Side-chain changes in a minibinder against a PKD/chitinase domain-containing protein

The starting design is a 91-residue minibinder modelled with its strands and adjoining loops against a PKD/chitinase domain-containing protein from Oxalobacteraceae. The target sequence may represent a single domain of that protein. All structures and outcomes described here are computed predictions, and none has been measured.

Target sequence: MRKTSILILFLLSACGGGNYEPQANRAPVANAGPAQTVAAGTSIKLAGSGTDADQDIVLYSWTLTKPTGSSATLLNYHVATPTFFADLPGTYVATLVVNDGKLDSAPSSVTITAN

Starting design: QYRYASSGDRRIRMRLARDKQDGFIYLLMRSEKKGKIVEYSFPVPPEGYNNENMSEDEILKIALKKAIEELKKNPEYKEVVEILEKFLEKL

In silico complex, binder last:
Amino acid sequence: MRKTSILILFLLSACGGGNYEPQANRAPVANAGPAQTVAAGTSIKLAGSGTDADQDIVLYSWTLTKPTGSSATLLNYHVATPTFFADLPGTYVATLVVNDGKLDSAPSSVTITAN
Amino acid sequence: QYRYASSGDRRIRMRLARDKQDGFIYLLMRSEKKGKIVEYSFPVPPEGYNNENMSEDEILKIALKKAIEELKKNPEYKEVVEILEKFLEKL
């Protein structure tokens, strides 16, 4: 098991951050990060990650479900840590799928509650 | 399909990826030096969509030129830029 932290960043970041078993290509694993509770009118940064046991570079693809009437959109939804503005109170659900060029991950979702 | 570039102990691999959801193409890169990994994602600029018959190498050239332009804004990435510039010359 590789213990190394892989820092996945927006464009142009320094990072701070392993063994792989030889096998056929395996689907990558998405993690949408922890749930958050915030005030409405706050900009939110998601804390996603994607790992691939075959060391492939993954494409991030986020979607956002938002309360009725919300104008929220994800900015830069192809990074591990995109942002959106939670303009209305309610429940926002962000879903991450990562792709290693061959296989999609199972989706991973996270709830952001704006009060 | 990966492409590879290196100099000294820095290794960079890259690929193009299409997001099925938005239909756009992204240049994905991973740079590794001394066990430290940095990953990059750059949207392919509009010029990479001008001709539906563009080859992968043609799209990659366009994406790399834009990526190099962005990376040059921060001297921290000078070594990465130099490697990519040499790769681009051969492509």

The binder's Tyr2, Arg13, Leu28 and Arg30 gather around Ile57 in a target loop, while its Tyr2, Arg13, Arg15 and Arg30 form hydrogen bonds to that loop's backbone. Nearby, binder Ala17, Tyr26 and Leu28 cover Leu59 on a target strand. Further along, binder Asp19, Asp22 and Tyr26 meet the target loop bearing Tyr77 and His78. Binder Lys20 forms a salt bridge with target Asp104, and binder Gln21 bonds to target Ser61 and the backbone of Trp62. Each variant changes the best binder so far, called the baseline, and is compared with it.

1. E39I with E76N is predicted to be damaging. Binder Glu39, on strand 4, only grazes target Leu7, Ile8 and Leu9, and binder Glu76 lies in a loop with no lasting target contact. The variant cannot be placed reliably on the target, which these sparse contacts do not explain.

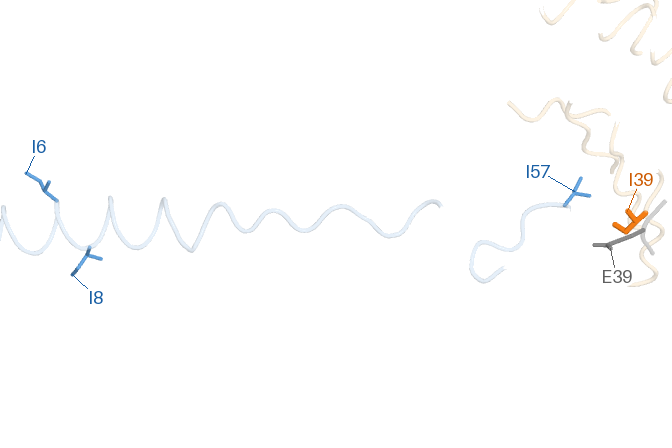
E39I is shown with target Ile6, Ile8 and Ile57; in the close-ups, the old side chain is gray, the new one orange and the target's residues blue. These views use one predicted model apiece and draw its polar contacts as dashes; a bond that most other predictions lack is treated as absent in the text.

2. Y2H with A17S comes out behind in the prediction. In the baseline, the binder's loop residue Tyr2 lies against target Ile57 and bonds to its backbone and to Asp56, while Ala17 on binder strand 2 touches target Leu59. The variant has no dependable binding position. A shorter ring may reach less well, or a hydroxyl may suit the leucine surface poorly, but the effects cannot be separated.

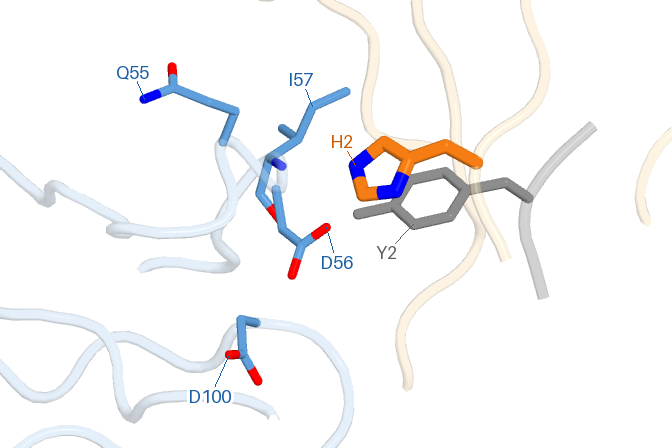
Y2H is shown with target Gln55, Asp56, Ile57 and Asp100.

3. V38I is predicted to be tolerated, with little difference either way. Neither valine nor the larger isoleucine at this strand 4 position keeps contact with the target. The binder shifts and its Asp22 stops resting against target Tyr77, with no evident net cost. The starting design remains the baseline.

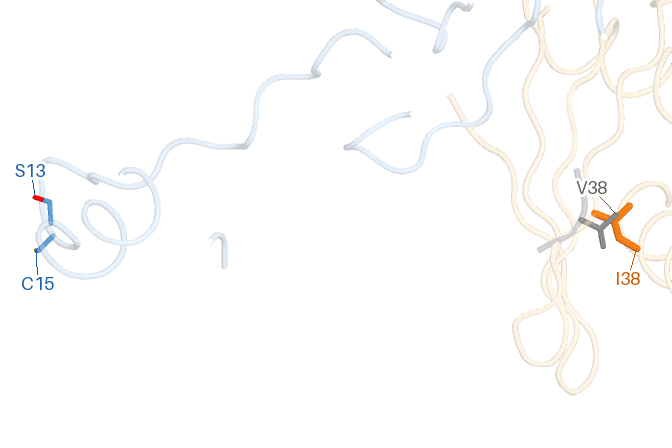
V38I is shown with target Ser13 and Cys15.

4. R15Y with E39M gives a large predicted loss. Arg15, on binder strand 2, donates hydrogen bonds to the backbone of target Ile57 and Asn99, whereas binder Glu39 is peripheral. No reliable complex emerges for the variant. A rigid, neutral tyrosine probably cannot replace a flexible cation among backbone carbonyls, although the methionine may also contribute.

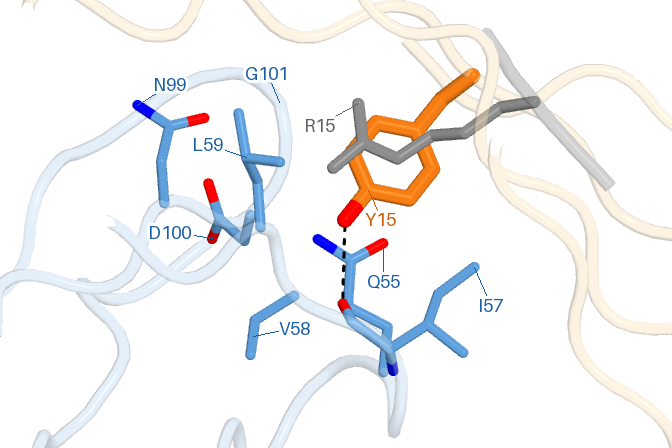
R15Y is shown with target residues including Ile57, Asn99 and Asp100.

5. R18E leaves predicted binding about the same. Although on binder strand 2, this residue only brushes target Leu59 with either charge, which may be why the reversal matters so little. The binder moves and its Tyr26 loses a hydrogen bond to target His78. The change is not kept.

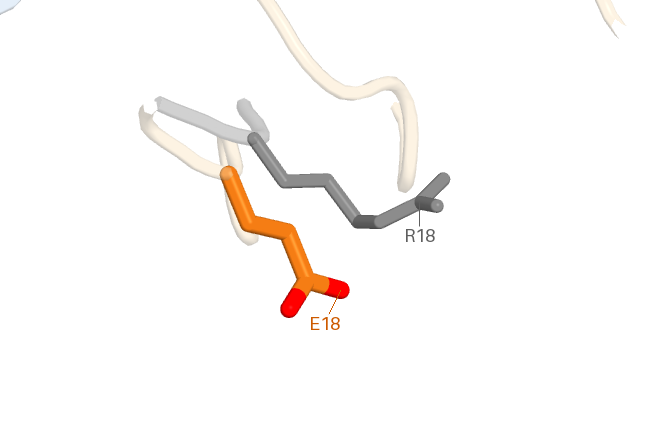
R18E is shown with no target residue near enough to be drawn.

6. R13K with K34N is predicted to be advantageous. On binder strand 2, Lys13 does what arginine did, bonding to the backbone of target Gln55 and lying along Ile57. Binder loop position 34 has no persistent target contact before or after. The binder shifts and its Asp22 loses its packing against target Tyr77, so the contacts offer no clear reason for the gain. Both changes enter the baseline.

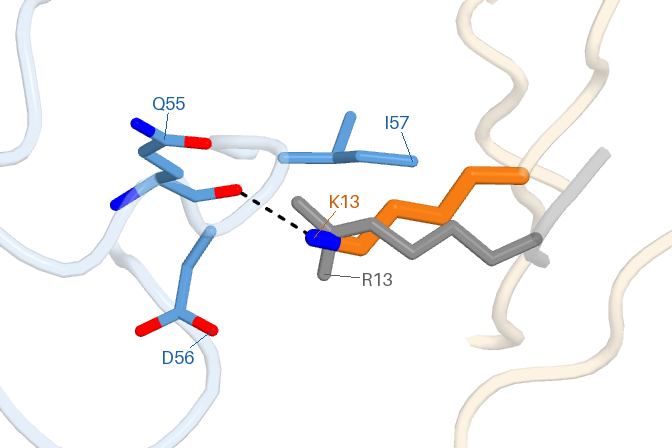
R13K is shown with target Gln55, Asp56 and Ile57.

7. S31A with S41T comes out ahead in the prediction. Position 31, on binder strand 3, does not engage the target, and position 41, on strand 4, only skims target His78 with either side chain. Threonine generally favors strands and might steady the binder's sheet, but the contacts do not explain the result and neither change is tested alone. Both are carried forward.

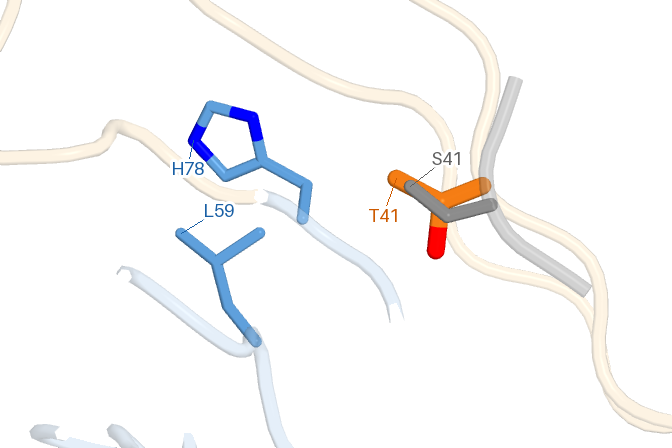
S41T is shown with target Leu59 and His78.

8. With Y2I and Q21R, predicted binding is much weaker. Binder Ile2 gives up the tyrosine's hydrogen bonds and packing at target Asp56 and Ile57, and binder Arg30 loses its bond to the Asp56 backbone. At binder loop position 21, arginine trades glutamine's bond to target Ser61 for bonds to Thr63 and the backbone of Ser61 and Thr95, and lies across Thr63 and Val97. These additions do not rescue the variant, plausibly because the tyrosine's hold matters more.

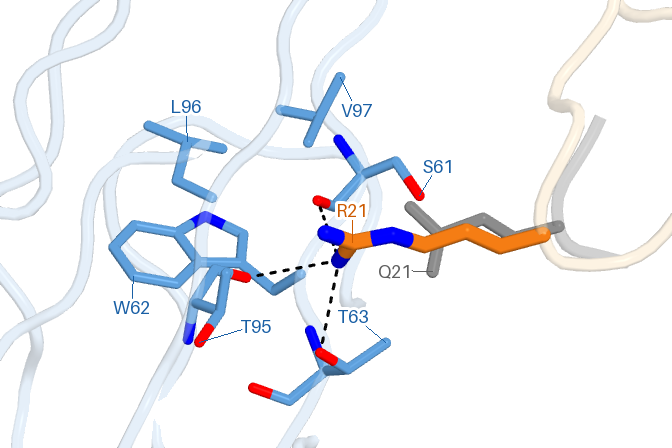
Q21R is shown with target residues including Ser61, Thr63, Thr95 and Val97.

9. For Y2H with R30Y, the predicted effect is negative. Binder His2 retains the packing and the bond to the backbone of target Ile57, but not the bond to Asp56. On binder strand 3, Tyr30 still touches target Ile57 but lacks arginine's bonds to the backbone of Gln55 and Asp56. The binder shifts and its Glu39 gains a bond to target Tyr60, apparently too little to offset the lost polar contacts.

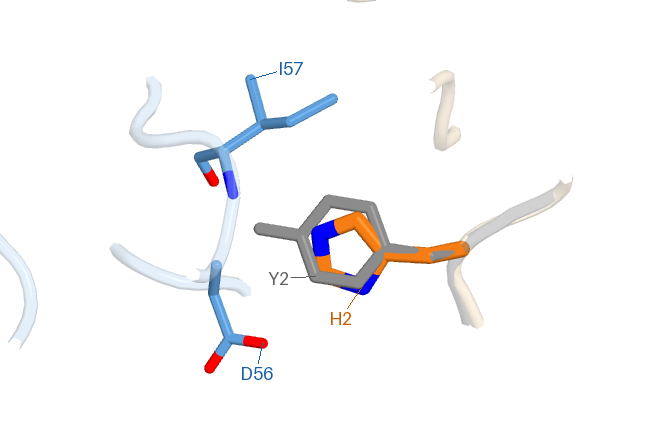
Y2H is shown with target Asp56 and Ile57, the old binder overlaid on the new pose.

10. K20S brings a predicted loss. The salt bridge from this binder loop to target Asp104 becomes a hydrogen bond from a neutral hydroxyl. Binder Gln21 gains contacts with target Ser61 and Val97, and binder Asp22 with target Tyr77, without making up the difference. As the change is made alone, it suggests that a long, positive side chain suits the target's carboxylate.

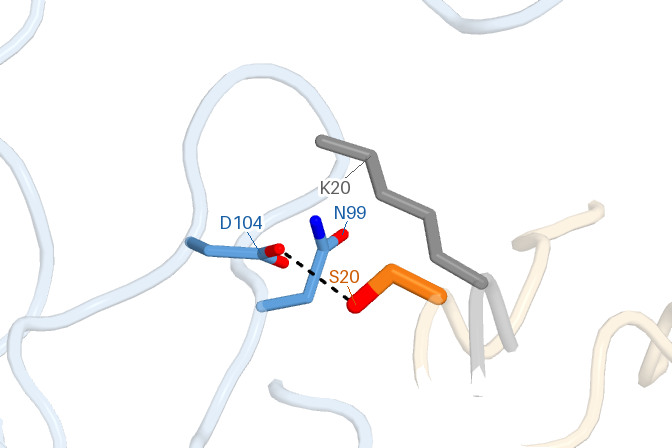
K20S is shown with target Asn99 and Asp104.

11. L28I with E39Y is predicted to be damaging. Ile28, on binder strand 3, keeps leucine's contacts with target Ile57 and Leu59 and adds Val58, while binder Tyr39 settles against Ile57. The binder shifts: its Tyr2 and Lys13 lose their packing against target Ile57, and its Arg15 loses the bond to that residue's backbone. Despite a new salt bridge from binder Lys13 to target Asp56, the added ring may displace better partners of Ile57.

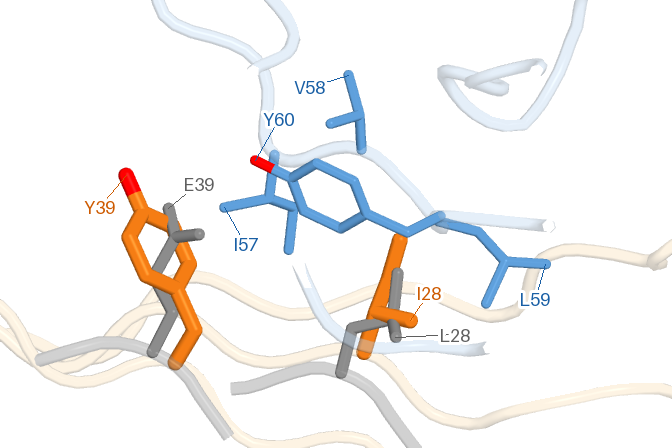
L28I and E39Y are shown with target Ile57, Val58, Leu59 and Tyr60.

12. Q21T with Y26W comes out behind in the prediction. Binder Thr21 loses glutamine's bond to target Ser61 and finds no other lasting partner. On binder strand 3, Trp26 covers target Leu59 and His78 as tyrosine did. The shorter reach of threonine is a possible cause, though a cost from the bulkier ring cannot be excluded.

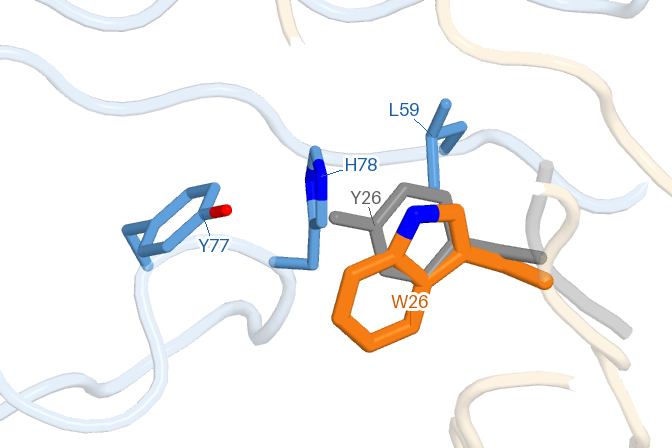
Y26W is shown with target Leu59, Tyr77 and His78.

13. Q21R with R30A weakens predicted binding. Binder Arg21 leans on target Thr63 instead of bonding to Ser61. Binder Ala30 still touches target Ile57, but a methyl group cannot bond to the backbone of Gln55 and Asp56. Binder Arg15 gains a bond to the backbone of target Asp100. As in variant 9, losing the bonds made by Arg30 is a likely cost, though again it is not isolated.

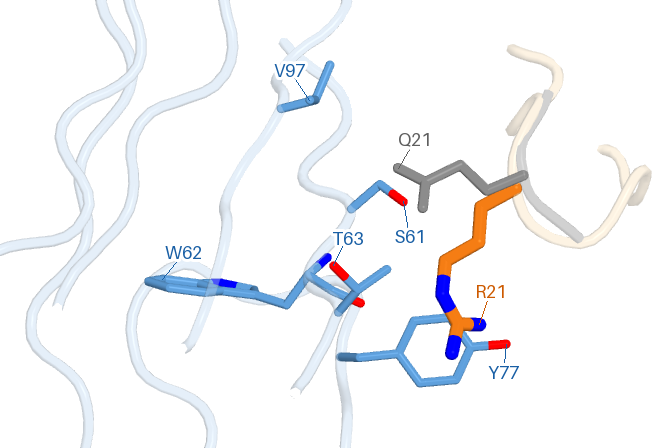
Q21R is shown with target Ser61, Trp62, Thr63, Tyr77 and Val97.

14. D19S brings a predicted gain. Asp19, on binder strand 2, touches target Leu59 and His78 and bonds to Ser61 and His78, whereas serine keeps only the His78 interactions. Binder Gln21 and Asp22 now rest against target Tyr77, while Gln21 releases target Ser61 and binder Tyr26 leaves target Leu59. A small, neutral hydroxyl may be easier to bury than a carboxylate and may let the neighboring loop settle against the tyrosine. D19S joins the baseline.

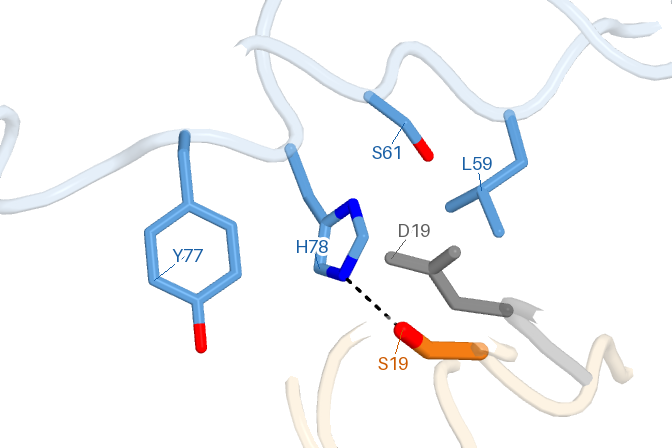
D19S is shown with target Leu59, Ser61, Tyr77 and His78.

15. For R15E with E39R, the predicted effect is strongly negative. The variant has no trustworthy placement on the target. Glutamate cannot donate the bonds that binder Arg15 makes to the backbone of target Ile57 and Asn99, and its charge would face carbonyl oxygens. Binder Glu39 only grazes target Tyr60 beforehand, making position 15 the likelier cause.

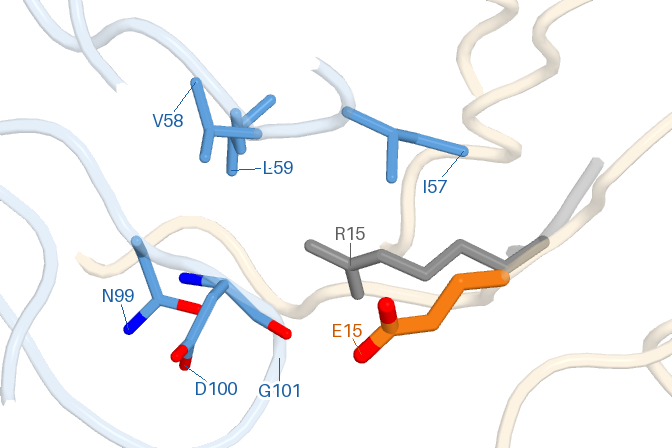
R15E is shown with target residues including Ile57, Asn99 and Asp100.

16. R15K is predicted to be tolerated, finishing about level with the baseline. Binder Lys15 keeps the bond to the backbone of target Ile57, exchanges the backbone of Asn99 for that of Asp100, and lies against Ile57. Together with the tyrosine and glutamate variants, this suggests that the site favors a flexible, positively charged donor. Arg15 stays in the baseline.

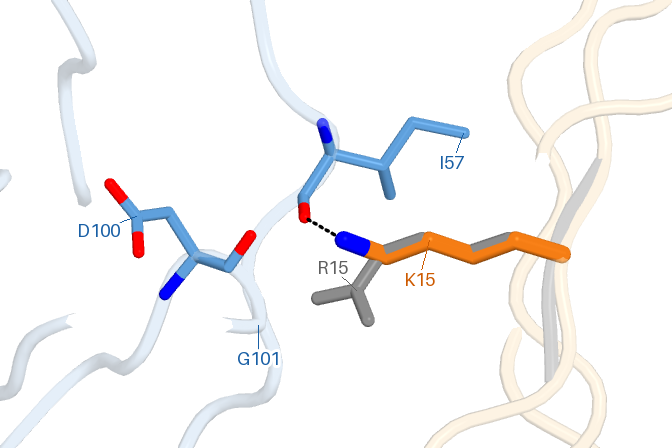
R15K is shown with target Ile57, Asp100 and Gly101, the old binder overlaid on the new pose.

17. K13I with D22E falls far behind in the prediction. Binder Ile13 still touches target Ile57, but its side chain cannot bond to the backbone of Gln55. In the binder's loop, Glu22 bonds to target Tyr77 and His78 but loses aspartate's packing against Tyr77, and Gln21 loses its bond to the backbone of target Trp62. The missing donor, the longer acid or both could be responsible.

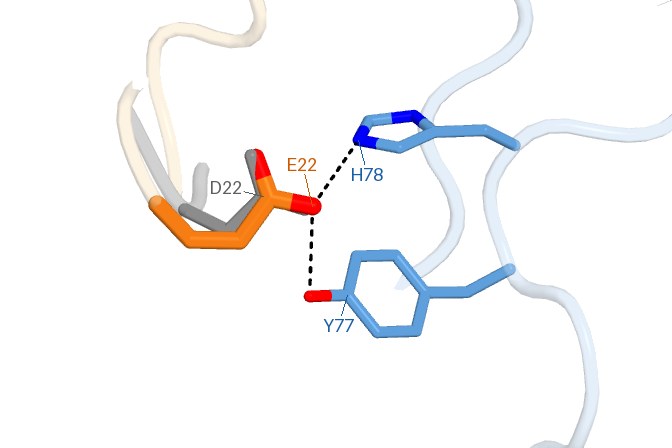
D22E is shown with target Tyr77 and His78.

18. L28F with E39D is predicted to be severely damaging. Binder Leu28 fits against target Ile57 and Leu59, while binder Glu39 scarcely reaches target Tyr60. The variant finds no convincing bound arrangement. Phenylalanine may be too bulky for this central position, although a contribution from the shorter acid remains possible.

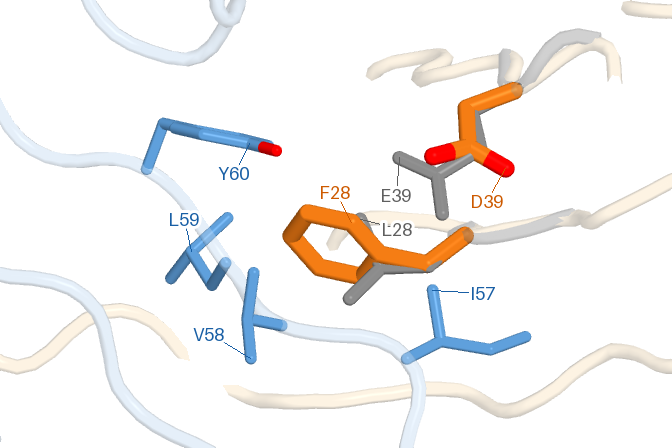
L28F and E39D are shown with target Ile57, Val58, Leu59 and Tyr60, the variant overlaid on the earlier design's pose.

19. R18K with L28I leaves predicted binding essentially unchanged. Binder Lys18, like arginine, only brushes target Leu59, and binder Ile28 preserves the contacts with target Ile57 and Leu59. Binder Glu39 comes to rest against target Tyr60, and binder Thr41 bonds to the backbone of target His78. The apparent tolerance of isoleucine points toward E39Y as the difficulty in variant 11, although the baselines differ. Neither change is kept.

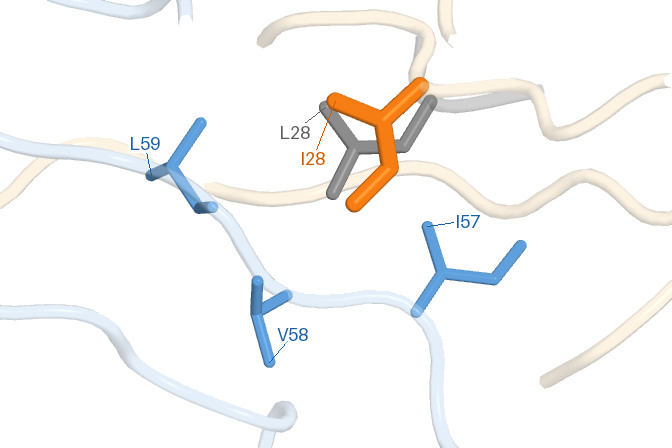
L28I is shown with target Ile57, Val58 and Leu59.

The best design overall is variant 14, which carries R13K, D19S, S31A, K34N and S41T. It comes out far ahead of the starting design in the prediction, and its interface is modelled with confidence.

Final design: QYRYASSGDRRIKMRLARSKQDGFIYLLMRAEKNGKIVEYTFPVPPEGYNNENMSEDEILKIALKKAIEELKKNPEYKEVVEILEKFLEKL

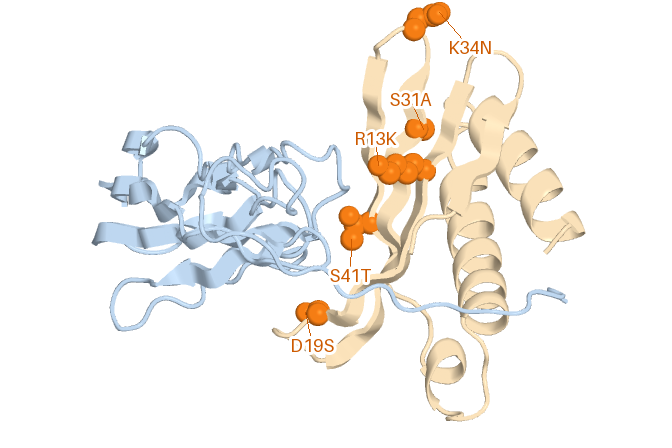
The whole final complex is shown with the target in pale blue, the binder in pale orange and the side chains that differ from the start as orange spheres.

The predictions favor a binder that surrounds target Ile57 while donating hydrogen bonds to the nearby backbone. On the binder, this means tyrosine at position 2, which also bonds to target Asp56, and long, positive side chains: lysine at 13, arginine or lysine at 15, and arginine at 30. Binder Ala17 and a leucine or isoleucine at 28 supply compact nonpolar cover for target Leu59. Around target Tyr77 and His78, the favored binder has a small, neutral serine at 19, supported by Gln21, Asp22 and Tyr26, while its Lys20 pairs with target Asp104.

The predictions argue against giving up that salt bridge, replacing binder Tyr2, removing the positive donors at binder positions 13, 15 and 30, or adding aromatic bulk at 28 or 39. Apart from the salt bridge, these cautions rest on paired changes and remain inferences. Every variant that alters binder Glu39 or Gln21 also falls behind, always alongside another change, so keeping both is the cautious choice. Extra contacts bring no predicted benefit in these variants when the hold on the target's Ile57 loop is loosened.